# Side-chain substitutions in a minibinder against a Bacteroidota regulator

A phenylalanine on the target, a putative transcriptional regulator from Bacteroidota, lay where the first and third helices of a 68-residue minibinder both reached it. Other nonpolar side chains surrounded it, with charged ones elsewhere in the site. All structures and binding changes described here came from a prediction model, not from experiments.

Target sequence: MSQAELTPAEEGIMKHLWKLRRAYMKELLDDLPEPRPAKTTVATLLRRMVDKDLVGYETHGNSRQYFPKISKEAYFGRRIRGMVNQFFGGSSFEFASFLTGQAELSREELEELQRMIKDQIAETK

Starting binder, the initial lead: NNPIAQAAVLEIIERIRNARLPDVDPEEKRRYARFLARLRRKVAEAGSSPKHQAALRMLDIALRYLSN

A model of the two together, with the target as the first chain:
């Protein structure tokens, strides 16, 4: 394995850790949507994420306070870089060309994209 | 196909790849998400080759990030 990845279940827990930044088990469970997974299920997922070195913890008395060891931005950036490298020769342009070769967009969609691109250029400074 | 669409995809992917998405406001992220979701549907309809499957996975990664 070239880099550790979260499973969908682990990613579901991790997004709450990114939101909370640091959390005891109780705080994490309280932030999960209903129906909540069992505490033992969450504990198992956290252990896997710790084993992957994506989550750390500090022990305070009898309780562990968990925190992400990688930012959301760094994690998803790493995931995208890996996929571009593996399947599109390291070229985001090849990926963009492939996608847009599969699709015709409406005039409305193209106009929205033009605004989006213009706004991004203005923000890049 | 369309240079505007290519530029948009490239910008989104490069921002994600280089960890620069936090600079984008929430409404613009929703625009990104709508655009990528439409592309995902079109890629899924266009074929099932290994490149199509890789593209779907990359789009799913990007869409999950935009929703987080």
């Amino acid at each position: 394995m070239s880099q550790a990845e979260l499973t969908p279940a682990e990613e579901g827990i991790m997004k709450h850790l990114w939101k909370l930044r640091r959390a005891y088990m109780k705080e994490l469970l309280d932030d999960l949507p209903e129906p909540r997974p069992a505490k033992t299920t969450v504990a198992t997922l956290l252990r896997r994420m710790v084993d992957k070195d994506l989550v750390g913890y500090e022990t305070h008395g009898n309780s562990r306070q968990y925190f992400p060891k990688i930012s959301k931005e760094a994690y998803f950036g790493r995931r995208i870089r890996g996929m571009v490298n593996q399947f599109f020769g390291g070229s985001s342009f090849e990926f963009a060309s492939f996608l847009t070769g599969q699709a015709e967009l409406s005039r409305e969609e193209l106009e929205e994209l033009q605004r989006m691109i213009k706004d991004q250029i203005a923000e890049t400074k | 196909n369309n240079p505007i669409a290519q530029a948009a995809v490239l910008e989104i992917i490069e921002r994600i790849r280089n960890a620069r998405l936090p600079d984008v406001d929430p409404e613009e992220k929703r625009r990104y998400a709508r655009f990528l979701a439409r592309l995902r549907r079109k890629v899924a309809e266009a074929g099932s080759s290994p490149k199509h499957q890789a593209a779907l996975r990359m789009l799913d990664i990007a869409l999950r990030y935009l929703s987080n």

## N to S at position 2, Q to L at position 6

This design was a poorer predicted binder than the start. In helix 1, Q6 had hydrogen-bonded to target S97; leucine packed against target F93, A96 and S97 but could not make that bond. Its loss may explain the result, since loop residue 2 only grazed target L110 either way.

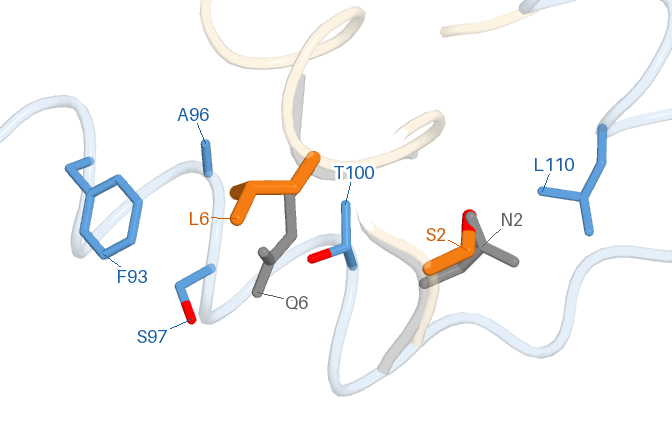
Q to L at position 6 and N to S at position 2, old side chains gray and new orange, with target F93, A96, S97, T100 and L110 in blue. Here and below, any dashes link polar atoms that lie close in one sampled model; only those that persist from model to model count as bonds in the text.

## D to S at position 23, M to E at position 58

The pair was computed to be unfavorable. Loop residue 23 had no lasting target contact, whereas M58 in helix 3 lay among target M83, V84, F88 and F95. Glutamate hydrogen-bonded to the V84 backbone but lost F88, and burying a charge there was probably costly.

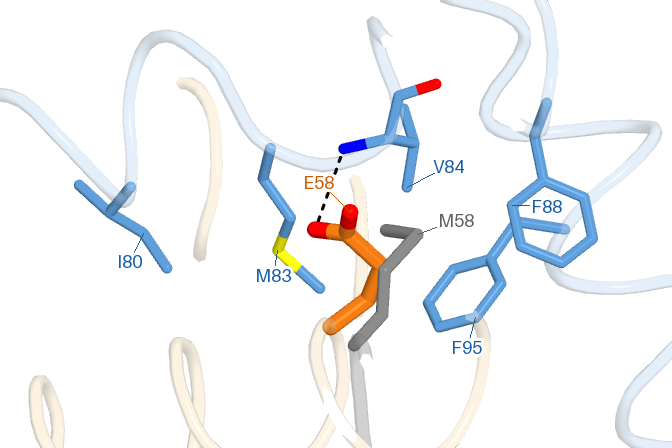
M to E at position 58, with target M83, V84, F88 and F95.

## A to Q at position 7, L to S at position 59

Predicted binding was essentially unchanged, and neither substitution was kept. Q7 in helix 1 reached target I117 and I121, while serine in helix 3 largely gave up leucine's contact with target L99. A gain may have offset a loss.

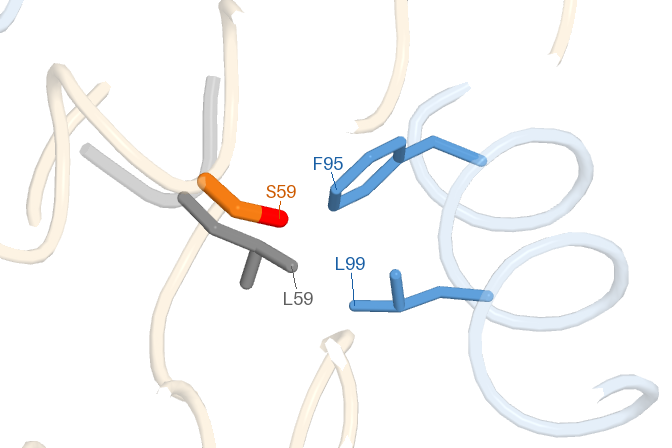
L to S at position 59, with target F95 and L99.

## I to Y at position 13, A to I at position 55

The result was a far poorer predicted binder. I13 had rested against target F95, and A55 against target F98. Both larger replacements touched more of the target, but binder R17 lost its hydrogen bonds to target G90 and S92. The added bulk may have crowded the site.

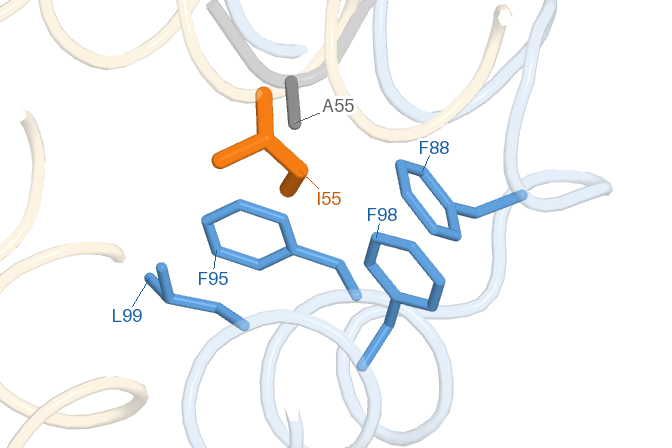
A to I at position 55, with target F88, F95, F98 and L99.

## A to V at position 5, E to T at position 28

These substitutions were computed to be favorable, and the design became the current lead. Valine in helix 1 kept alanine's contact with target T100 and extended to nonpolar L105. In helix 2, threonine lay against target Q120 and removed a negative charge near target D119. Better packing, less repulsion or both could account for the gain.

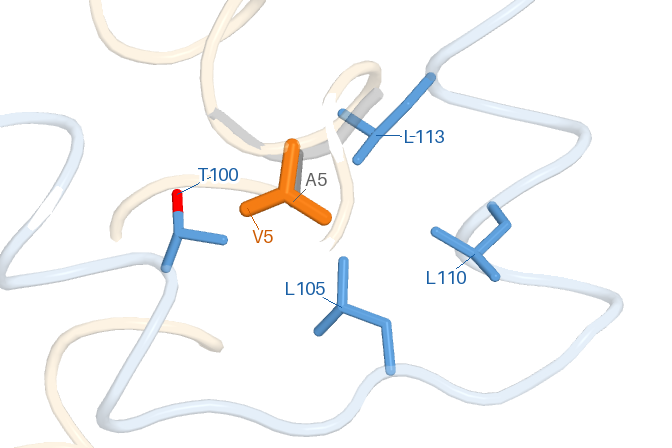
A to V at position 5, with target T100, L105, L110 and L113.

## N to S at position 2, T to E at position 28

Against the current lead, this was a poorer predicted binder. Residue 2 still brushed target T100, and residue 28 still met target Q120, so the contacts did not explain the decline. Returning an acid to an acidic neighborhood was one possible cause.

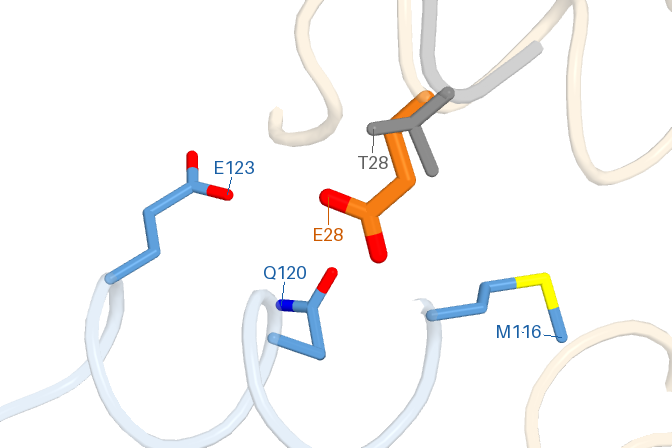
T to E at position 28, with target M116, Q120 and E123.

## R to V at position 17, K to R at position 51

The computed effect was neutral, leaving the lead in place. Valine gave up a hydrogen bond to target S92 but removed a positive charge beside target R81, keeping the backbone bond to it. In helix 3, R51 still lay against target F88 and F98 and added a salt bridge to E94, without net benefit to the pair.

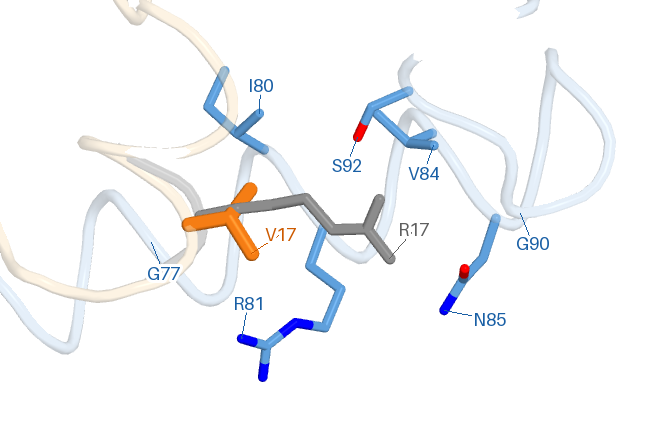
R to V at position 17, with target I80, R81 and S92.

## I to N at position 13, T to S at position 28

This combination was computed to be strongly unfavorable. The binder could not be placed reliably, so its new contacts were unknown. Replacing the isoleucine against target F95 with a polar amide seemed a likelier cause than trimming the threonine beside target Q120.

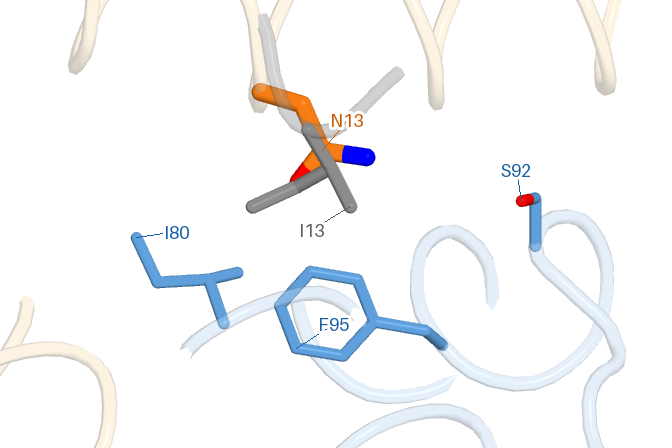
I to N at position 13, with target I80, S92 and F95.

## V to I at position 43, M to W at position 58

A poorer predicted binder resulted. I43 in helix 2 made firmer contact with target L99 and Q102, but W58 lost methionine's contacts with target V84 and F88. The rigid indole probably fitted this nonpolar patch less well.

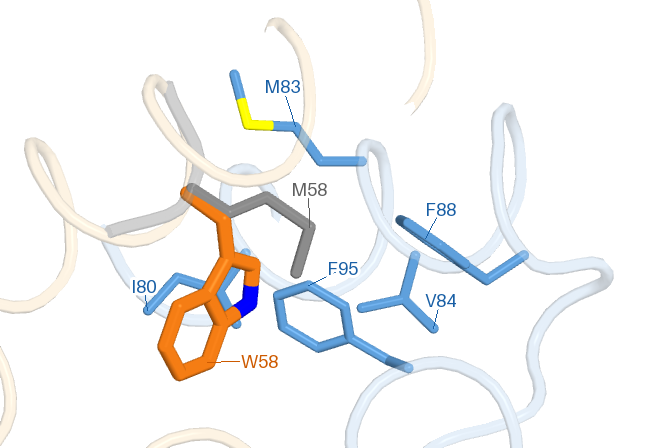
M to W at position 58, with target I80, M83, V84, F88 and F95.

## L to E at position 10, R to A at position 17

Predicted binding stayed about level, and the lead was retained. E10 lay against target S92 and F93, as leucine had. Alanine lost arginine's hydrogen bond to S92, but binder E14 formed a salt bridge and binder N18 a hydrogen bond with target R81, perhaps compensating.

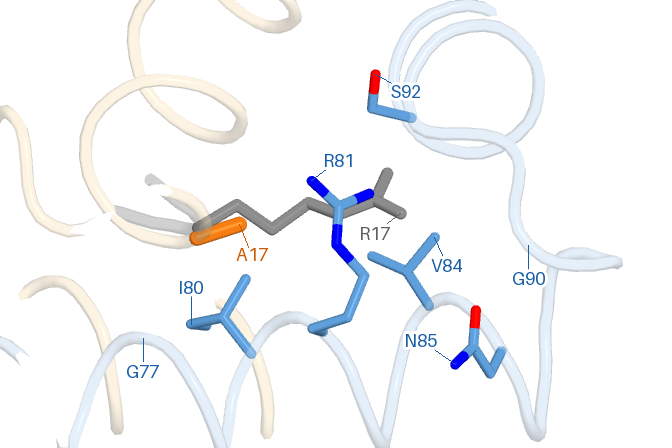
R to A at position 17, with target I80, R81 and S92.

## V to D at position 24, T to E at position 28

The design was a much poorer predicted binder than the current lead. Loop residue 24 lost its faint contact with target Q120, and E28 sat near target E123 instead of against Q120. Two added carboxylates near an acidic stretch suggested repulsion, although binder I4 also lost its contacts with target L113 and Q114.

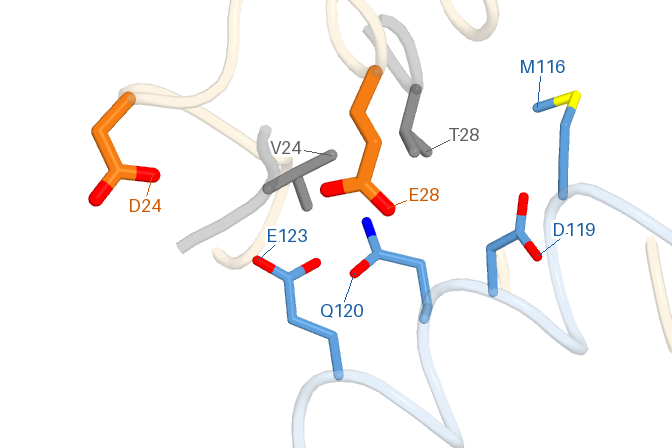
T to E at position 28 and V to D at position 24, with target D119, Q120 and E123.

## A to G at position 8, N to A at position 68

These truncations were computed to be neutral and were not carried forward. G8 only skimmed target L113 and I117, where alanine had packed. At the binder's C terminus, A68 lost contact with target K15 and a backbone hydrogen bond to K72. Those interactions apparently contributed little.

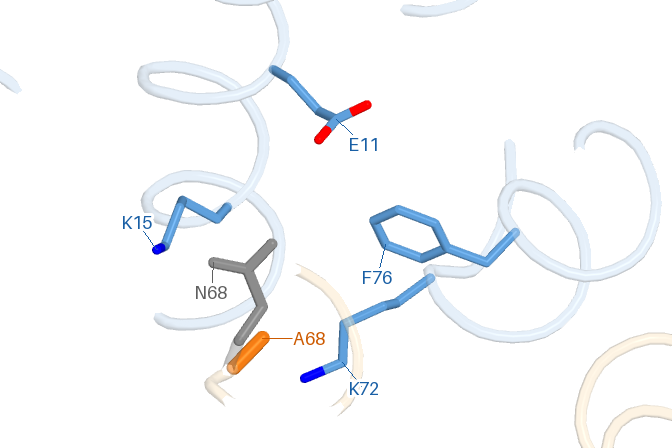
N to A at position 68, with target K15 and K72.

## I to V at position 4, A to L at position 19

The prediction hardly moved, so the lead stood. The shorter V4 still reached target L113 and Q114, which may explain the tolerance. Loop residue L19 touched target A74 as well as E73, with no evident reward.

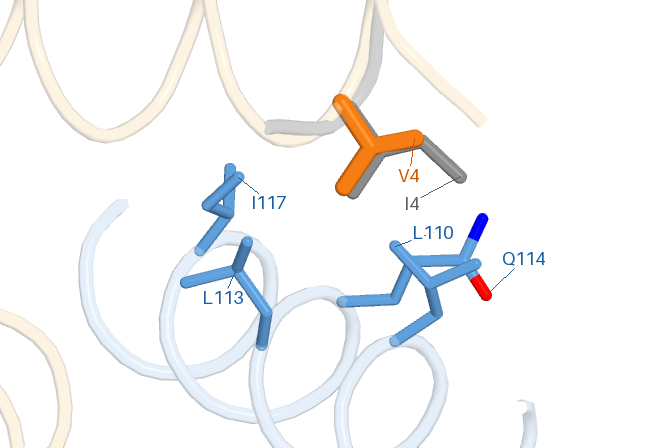
I to V at position 4, with target L110, L113, Q114 and I117.

## I to Q at position 13, K to E at position 42

Together these gave a far poorer predicted binder, with no trustworthy placement on the target. Glutamine put a polar group where isoleucine had met target F95. K42 in helix 2 had lain against target A103 and L105 and hydrogen-bonded to the E104 backbone, so reversing its charge could also have contributed.

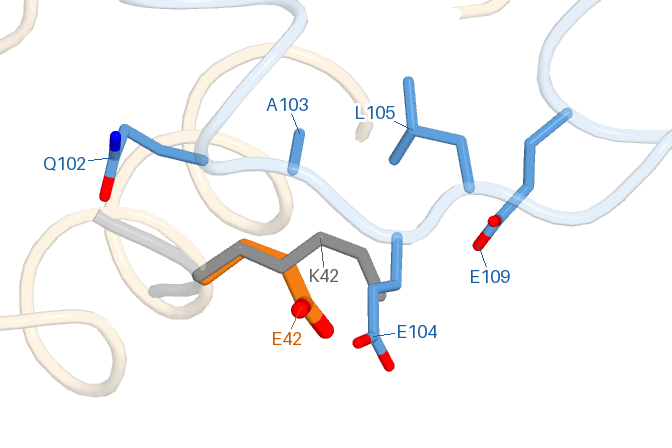
K to E at position 42, with target A103, E104, L105 and E109.

## Y to S at position 32, A to I at position 62

The substitutions were computed to be unfavorable. S32 in helix 2 still touched target M116, though with a much smaller side chain. I62 in helix 3 newly reached target I80, while binder I4 and V9 lost target L113 and F95, respectively. Either substitution might have shifted how the helices sat.

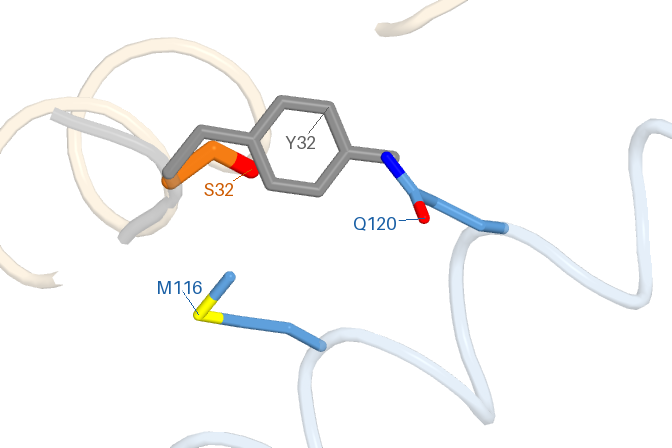
Y to S at position 32, with target M116 and Q120.

## K to L at position 51, M to I at position 58

This design was a better predicted binder and became the current lead. Leucine kept lysine's contacts with target F88 and F98 and added F87, plausibly suiting that aromatic cluster better than a charged side chain. I58 retained target M83, F88 and F95 but no longer reached I80 or V84. The two contributions could not be separated.

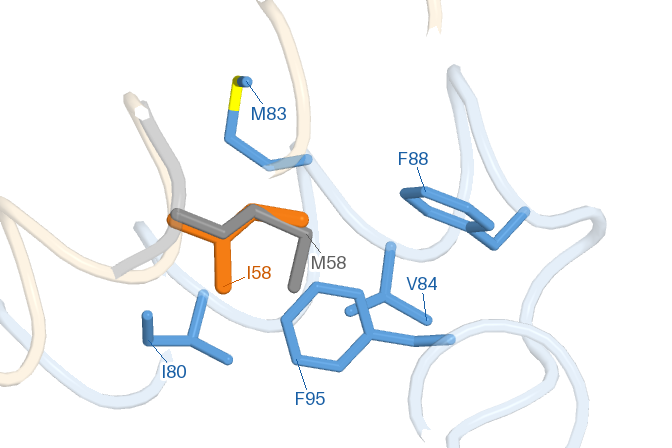
M to I at position 58, with target I80, M83, V84, F88 and F95.

## The overall lead and what the predictions favored

The best predicted binder carried A to V at position 5, E to T at position 28, K to L at position 51 and M to I at position 58. Its interface was modelled with confidence.

Final binder: NNPIVQAAVLEIIERIRNARLPDVDPETKRRYARFLARLRRKVAEAGSSPLHQAALRILDIALRYLSN

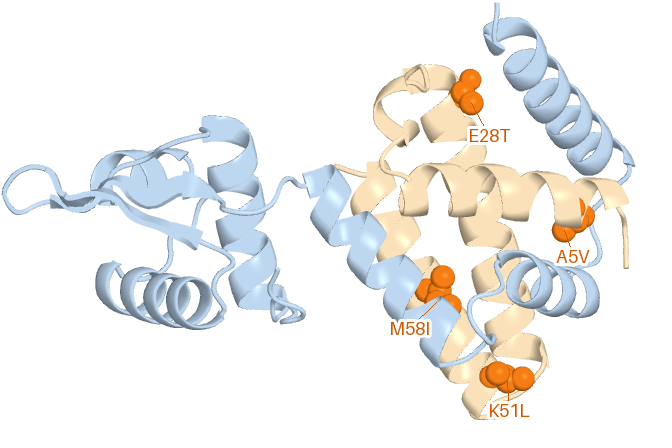
The final complex, target pale blue and binder pale orange, with side chains that differ from the start as orange spheres.

The predictions favored medium-sized nonpolar side chains against the target's phenylalanines: binder I13 and I58 on F95, and binder L51 among F87, F88 and F98. They also favored a design with V5 reaching target L105 and uncharged T28 near target D119 and E123. Binder Q6, hydrogen-bonded to target S97, appeared worth keeping, as did binder Y32 and K42. Binder positions 4, 8, 10, 17 and 68 were among the more forgiving.

Because substitutions came in pairs, each single-position lesson remained an inference. With that caution, the predictions argued against polar or bulky replacements at binder position 13, glutamate or tryptophan at 58, and added acids at 24 and 28. Extra contacts alone did not ensure better predicted binding; side-chain size and charge apparently had to suit the local target surface.